User: The target is Immunity protein 10 of a polymorphic toxin system, from Burkholderia.

Target sequence: MDFRFFADVATYTVDDGIHVVGFADRDPPISYVILQRGVEDDEQDQALGHDTYYMEVCENGVAGYGGVESVSWRGEMLNIELAPDAAWAEGLGLVTIVVRATDGLEQVKQGLAAIFSGTPTRLRVD

Starting antibody Fv, numbered sequentially along each chain: VH: EVQLVESGGGLVQPGGSLRLSCAASGFFLMFHSMSWVRQAPGKGLEWVSVIHVSGNTYYADSVKGRFTISRHNSKNTLYLQMNSLRAEDTAVYYCARKLYRRDVWGQGTTVTVSS VL: DIVMTQSPSFLSASVGDRVTITCRASQGINNELAWYQQKPGKAPKLLIYAASRLKSGVPSRFSGSGSGTEFTLTISSLQPEDFATYYCQQLYDTNAPTFGQGTKLEIK

Folding the sequences together gives this model.
């Protein structure tokens, strides 16, 4: 299954030791993606997958740790592929974000790099 | 540098109204569920209200119909409108951001409901 | 709403003691429980998340255990700075994330 939305908001912050990248269609958000990862990883939590990145797709939607196969951002199209064995994805395979936001995108791209650093996720930006 | 700062507390008579504000800095409010939690003098923590990213709101039974949580994402500010105040609403009111595995709390603002 | 019941409500102990505080949920909440420490005049501070995971920077003398309906916070060797009030909070129902009534830990 695929999910697609236009993001007029895209942000990156580091708050209380957590990288937070968010994309949202509007205010208040109806369609959104939030990615989070701790700045520091615990080896024990890493083995359980709880100290890797977290992804959330909309309220009452899919949310969980890990399971992103690839992130590709070309032009305004951001494609996030989810692994078939990511149980939290509940059959969602692809999220496409049409990024219409224009401010702070370099910081957002840095945030994506920080989120997926040292993971198997294939990241291609620009 | 993540910070939550509450304001708007004070002394009010029973039946009165107050609006609490919570100014957020160092993060974007719109991407977090936000809560109000209160603590009466010498008592424990009581969850009051939550607003989710979508704007959906929920309330404790003790305040339902009297209190309204809201936020203004472009001002990065959370609000609690408190109407029909009662003596038992006397408390320190905290705003809190619930981040997975981490919390951020304000220092609280005091509401006193007294004749 | 899920009712969280802590015991004891009050505990008097000496520096160096091992203390145990329990929290019971009115229904199963899996491991979705947090423990907080609060000192007078201050906001609560997160100690334990997911029932047993120590938040970064919290001393290793704190530990959490349990799942389902029964949960325990343990301080293995009490220090002077540990005299505070402790709360559990369930996060299973994110629409009504209720707290236990608290346990006040005082120096004997």
């Amino acid at each position: 299954m695929d999910f697609r939305f236009f993001a007029d908001v895209a942000t990156y912050t580091v708050d209380d030791g957590i990288h937070v990248v968010g994309f949202a269609d509007r205010d208040p958000p109806i369609s959104y993606v939030i990615l989070q990862r701790g700045v520091e990883d615990d080896e024990q939590d890493q083995a359980l997958g709880h100290d890797t990145y977290y992804m959330e797709v909309c309220e009452n939607g899919v949310a969980g740790y890990g399971g992103v196969e690839s992130v590709s951002w070309r032009g305004e199209m951001l494609n996030i592929e989810l692994a078939p064995d990511a149980a939290w994805a509940e059959g969602l395979g692809l999220v496409t974000i049409v990024v219409r936001a224009t401010d702070g995108l370099e910081q957002v791209k840095q945030g994506l790099a920080a989120i997926f650093s040292g993971t198997p996720t294939r990241l291609r930006v620009d | 540098e993540v910070q939550l700062v509450e304001s708007g507390g004070g002394l009010v008579q029973p039946g009165g109204s107050l609006r609490l504000s919570c100014a957020a800095s160092g993060f974007f409010l719109m991407f977090h569920s936000m809560s109000w939690v209160r603590q009466a003098p010498g008592k424990g923590l009581e969850w009051v209200s939550v607003i989710h990213v979508s704007g959906n709101t929920y309330y404790a039974d003790s305040v339902k119909g009297r209190f309204t949580i809201s936020r203004h994402n472009s001002k990065n500010t959370l609000y609690l409108q408190m109407n029909s105040l009662r003596a038992e609403d006397t408390a320190v009111y905290y705003c809190a951001r619930k981040l997975y595995r981490r919390d951020v709390w304000g220092q609280g603002t005091t509401v006193t409901v007294s004749s | 709403d899920i009712v969280m019941t802590q015991s004891p409500s009050f505990l008097s102990a000496s520096v160096g003691d091992r203390v145990t505080i329990t929290c019971r949920a009115s229904q199963g909440i899996n491991n979705e429980l947090a423990w907080y420490q609060q000192k007078p005049g201050k906001a609560p501070k997160l100690l334990i998340y997911a029932a047993s995971r120590l938040k970064s920077g919290v001393p290793s003398r704190f530990s959490g255990s349990g799942s389902g309906t029964e949960f325990t916070l343990t301080i293995s060797s009490l220090q002077p700075e540990d005299f505070a009030t402790y709360y559990c909070q369930q996060l299973y129902d994110t629409n009504a994330p209720t707290f236990g009534q608290g346990t006040k830990l005082e120096i004997k």

Advisor: Structures and gains or losses in binding are all computed here, and none has been checked by experiment.

User: What does heavy Y100E do?

Advisor: Predicted affinity is far lower. Heavy Tyr100, in CDR-H3, rests against the target's Tyr54 and Tyr65, whereas the glutamate variant cannot be placed on the target with confidence. A charged carboxylate is probably a poor replacement for a ring among aromatic neighbours. The starting design remains the running best.

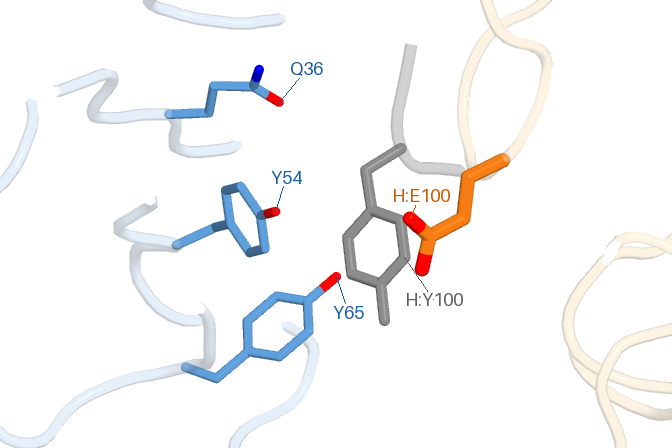
Heavy Y100E laid onto the earlier pose near target Gln36, Tyr54 and Tyr65, with the old side chain gray, the new one orange and target residues blue. Only one of the repeated predictions is pictured each time, with dashes for its possible hydrogen bonds; the text follows the consensus of the predictions, so the two can differ.

User: And heavy V53I, in CDR-H2?

Advisor: The modelled interface is essentially unchanged. Isoleucine touches the target's Pro29 and Tyr32 just as valine does, so this hydrophobic spot seems to accept an extra carbon without rewarding it. Valine stays.

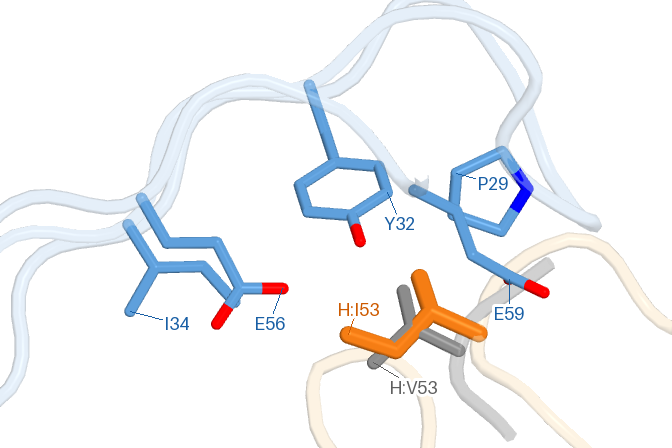
Heavy V53I with target Pro29, Tyr32, Ile34 and Glu59.

User: What about heavy S54D, next door?

Advisor: This lowers predicted affinity. Heavy Ser54 touches and hydrogen-bonds to the target's Glu59. Aspartate loses that bond and only grazes target Pro29 and Tyr32, while heavy His52 also loses contact with Glu59. Repulsion between the two carboxylates is a likely cause, and the substitution is dropped.

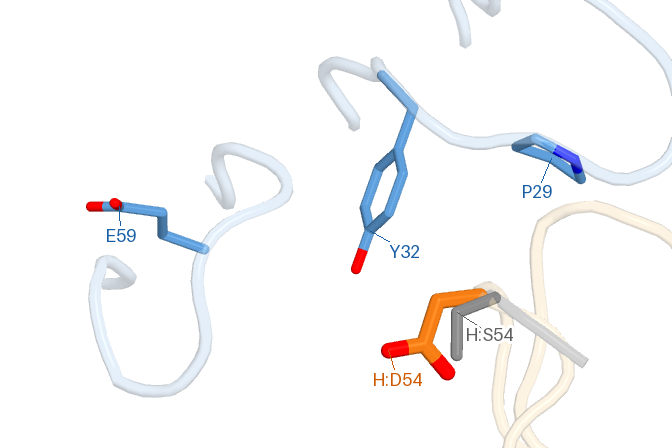
Heavy S54D with target Pro29, Tyr32 and Glu59.

User: How does heavy F31Y fare?

Advisor: The modelled interface deteriorates sharply. Heavy Phe31, in CDR-H1, nestles among the target's Val9, Thr11, Gly22, Phe23, Ala24 and Ile34. Tyrosine adds only a hydroxyl, yet no reliable binding arrangement emerges. This largely nonpolar patch may offer the hydroxyl neither room nor a partner, so phenylalanine is retained.

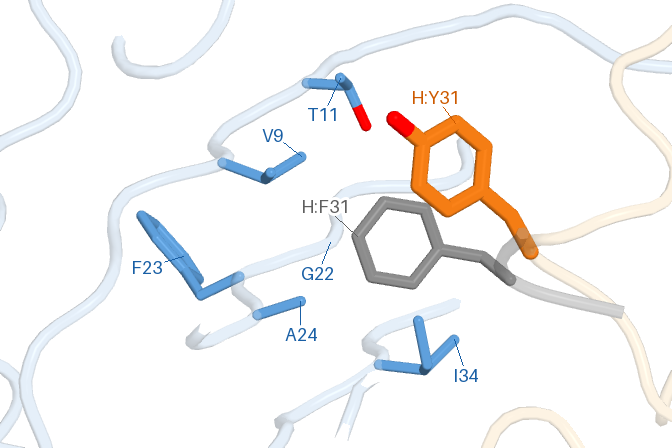
Heavy F31Y with target Val9, Thr11, Gly22, Phe23, Ala24 and Ile34.

User: What happens with heavy F28V, in the same loop?

Advisor: Predicted affinity is higher, making this variant the running best. Phenylalanine lies against the target's Thr11 and Thr13, which valine only brushes. Elsewhere, heavy Arg101 gains a salt bridge to target Asp42. The smaller side chain may let the antibody settle differently, though the local contacts do not explain the gain.

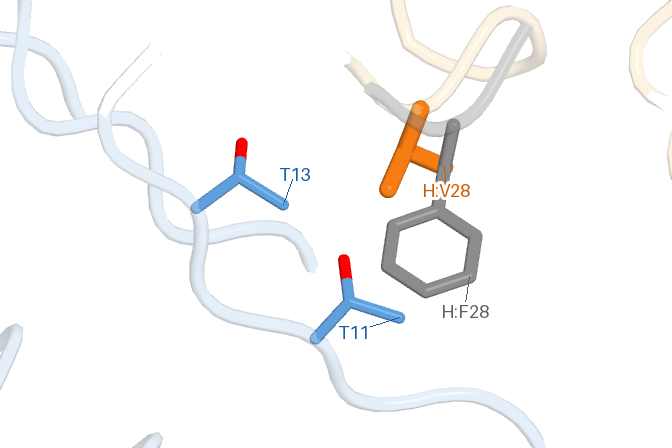
Heavy F28V with target Thr11 and Thr13.

User: What does heavy V53Y do on that background?

Advisor: Predicted affinity falls a long way. Valine fits against the target's Pro29 and Tyr32, but with tyrosine the complex has no dependable predicted arrangement. Since isoleucine is tolerated, the ring is probably too bulky for the space. The running best stands.

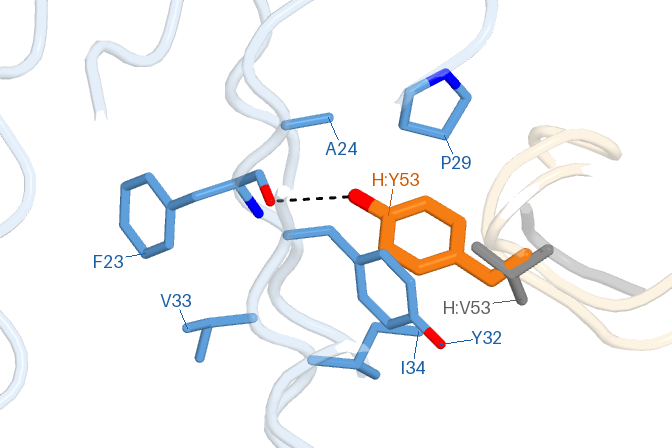
Heavy V53Y with target Ala24, Pro29, Tyr32 and Ile34.

User: And heavy S54G?

Advisor: The modelled interface improves, and the substitution joins F28V in the running best. Serine hydrogen-bonds to the target's Glu59 through both side chain and backbone, while glycine keeps just the backbone bond. Heavy Val2 and Phe27 also lose contact with target Asp16 and Asp15, respectively. These losses cannot account for a gain, but glycine's flexibility may help the loop fit around Glu59.

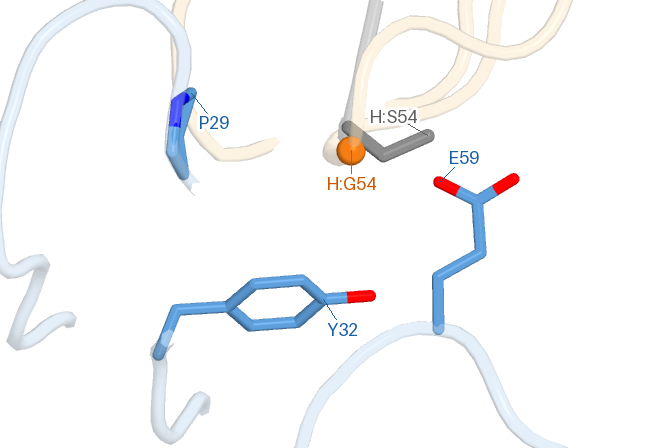
Heavy S54G with target Pro29, Tyr32 and Glu59.

User: What comes of heavy Y100F?

Advisor: Predicted affinity barely moves. In the running best, heavy Tyr100 contacts the target's Ile18, Gln36 and Tyr65, and phenylalanine does the same. Light Arg53 picks up a contact with target Leu48. Taken with the glutamate result, this suggests that the ring matters more than the hydroxyl. Tyrosine is kept.

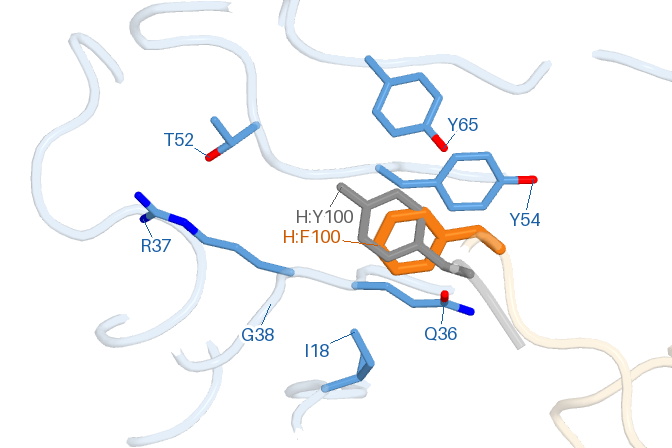
Heavy Y100F with target Ile18, Gln36, Tyr54 and Tyr65.

User: How about heavy G54D?

Advisor: There is a large drop in predicted affinity. Aspartate presses against the target's Glu59 without glycine's backbone hydrogen bond. Heavy Asn56 loses a contact with Glu59, and heavy Val53 one with target Ile34. Like charges again appear to unsettle the loop, so glycine stays.

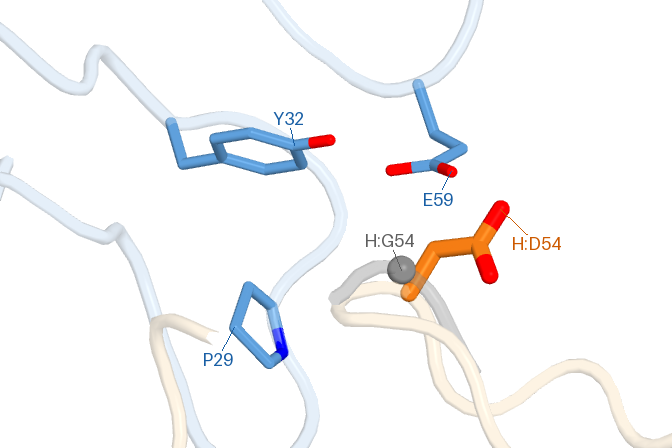
Heavy G54D with target Pro29, Tyr32 and Glu59.

User: And heavy V53Y, now that its neighbour is glycine?

Advisor: The modelled interface again deteriorates severely. Heavy Val53 now sits against the target's Tyr32 and Ile34, and tyrosine leaves the antibody's placement uncertain. A more flexible neighbour apparently makes no room for the ring, and the variant is set aside.

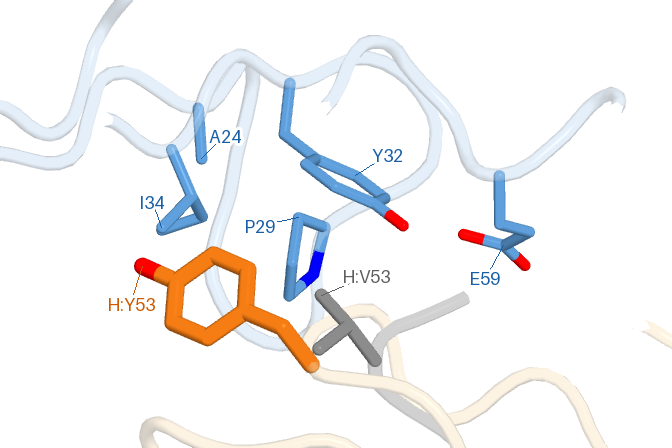
Heavy V53Y with target Ala24, Pro29, Tyr32, Ile34 and Glu59.

User: What does heavy R102K do in CDR-H3?

Advisor: Predicted affinity is about the same. Both side chains touch the target's Asp16 and Ile18 and hydrogen-bond to the Asp16 backbone. Lysine lacks arginine's salt bridge to Asp16, while heavy Val2 gains a contact with that residue. Either long, basic side chain seems to serve, and arginine remains.

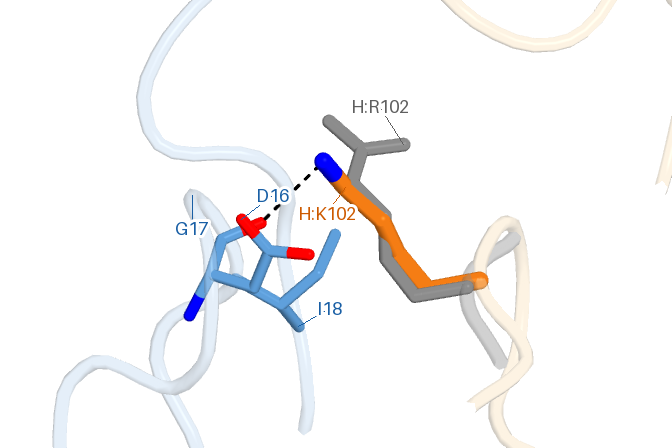
Heavy R102K with target Asp16, Gly17 and Ile18.

User: What about heavy G54N?

Advisor: Predicted affinity is lower, so the running best keeps glycine. Asparagine touches the target's Glu59 but gives up the backbone bond. Heavy Asn56 loses its hydrogen bond and contact with Glu59, and heavy Val53 parts from target Ile34. New contacts from heavy Val2, Phe27 and Tyr100 to target Asp16, Asp15 and Gly38, respectively, apparently do not compensate. Even a neutral side chain can seemingly disturb this loop.

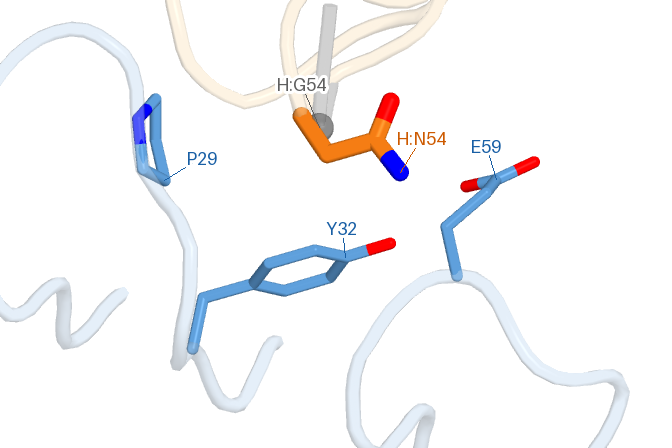
Heavy G54N with target Pro29, Tyr32 and Glu59.

User: How does heavy L99Y turn out?

Advisor: The modelled interface neither improves nor deteriorates appreciably. Heavy Leu99, in CDR-H3, leans on the target's Ile18, while tyrosine finds no consistent partner. Heavy Phe27 regains contact with target Asp15. Either that offsets the loss or the leucine contact contributes little. Leucine stays.

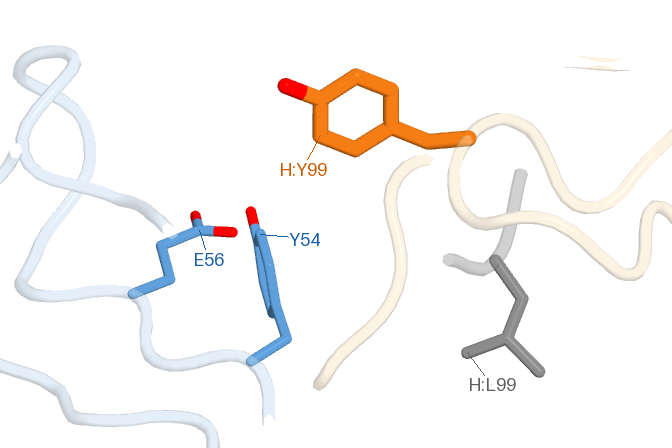
Heavy L99Y near target Tyr54 and Glu56, with the old binder laid onto the new pose.

User: And heavy D103L, further along that loop?

Advisor: Predicted affinity is much higher, and this variant becomes the running best. Neither aspartate nor leucine makes lasting contact with the target, so the effect looks indirect. Heavy Tyr100 gains a hydrogen bond from its backbone to target Gln36, another to the backbone of target Thr52, and a contact with target Gly38. Heavy Arg102 loses some packing against target Asp16. The substitution may reshape CDR-H3 to seat Tyr100 better, and removing a negative charge may also suit this acidic target.

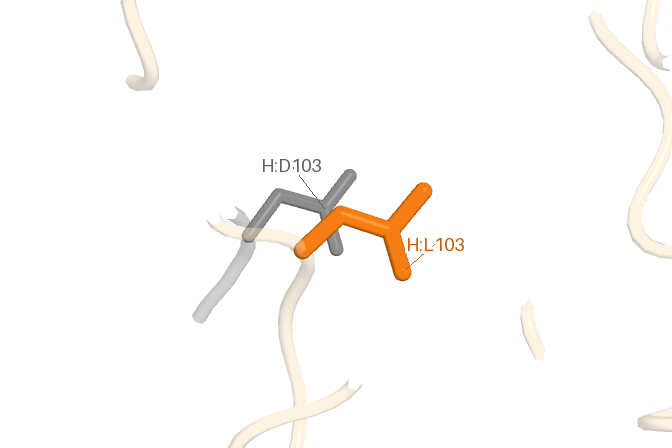
Heavy D103L, with no target residue close enough to be drawn.

User: What does heavy G54N do with Leu103 in place?

Advisor: This time predicted affinity is roughly level. Asparagine trades glycine's backbone bond to the target's Glu59 for contact with target Tyr32. Heavy His52 now touches target Asn60, and light Asn95 hydrogen-bonds to it. These additions may make up for the lost bond, so the cost of asparagine seems to depend on the background. Glycine is retained.

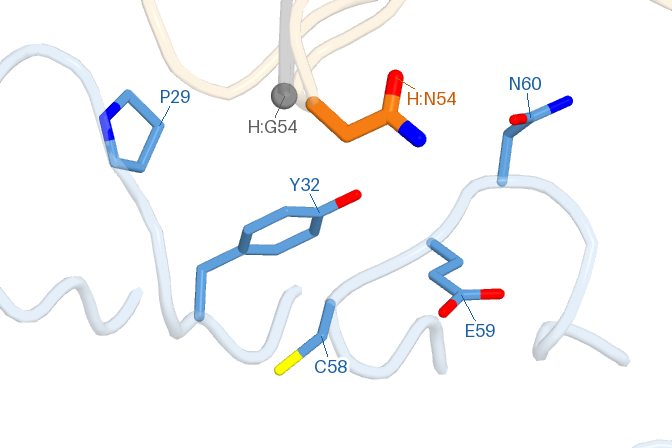
Heavy G54N with target Pro29, Tyr32, Glu59 and Asn60.

User: Which design is best overall?

Advisor: The one carrying heavy F28V, S54G and D103L. Its predicted affinity is far higher than the starting design's, and its interface is modelled with confidence.

Final sequence: VH: EVQLVESGGGLVQPGGSLRLSCAASGFVLMFHSMSWVRQAPGKGLEWVSVIHVGGNTYYADSVKGRFTISRHNSKNTLYLQMNSLRAEDTAVYYCARKLYRRLVWGQGTTVTVSS VL: DIVMTQSPSFLSASVGDRVTITCRASQGINNELAWYQQKPGKAPKLLIYAASRLKSGVPSRFSGSGSGTEFTLTISSLQPEDFATYYCQQLYDTNAPTFGQGTKLEIK

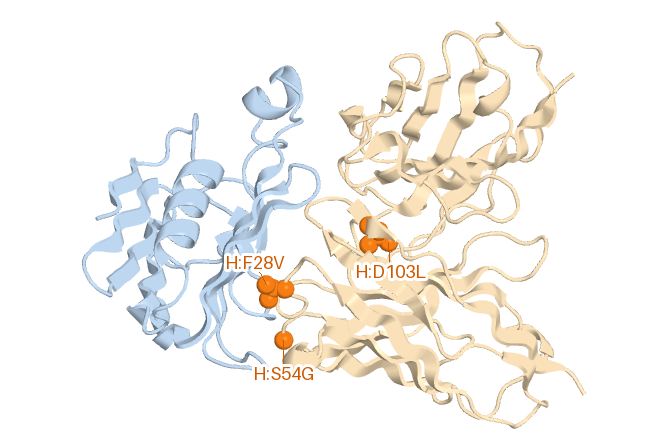
The whole final complex, with the target pale blue, the binder pale orange and side chains that differ from the start as orange spheres.

User: What does this target want from a binder?

Advisor: The predictions favor two aromatic anchors. One is heavy Phe31, on the patch around target Val9, Ala24 and Ile34. The other is heavy Tyr100, among target Ile18, Gln36, Tyr54 and Tyr65, where phenylalanine also serves, at least before D103L.

In CDR-H2 they favor a compact aliphatic residue at heavy 53, against target Tyr32 and Ile34. Glycine suits heavy 54, with the backbone of Gly54, Gly55 and Asn56 hydrogen-bonding to target Glu59. Valine is preferred to phenylalanine at heavy 28, and leucine to aspartate at heavy 103, probably for indirect reasons.

Basic side chains meet the target's acidic ones in the final model: heavy Arg97 pairs with Asp15, heavy Arg102 and light Lys55 with Asp16, and light Arg53 with Asp41 and Asp45. Of these, only Arg102 is varied, and lysine does about as well.

The predictions argue against tyrosine at heavy 31 or 53, aspartate at heavy 54 and glutamate at heavy 100, while asparagine at heavy 54 is neutral at best.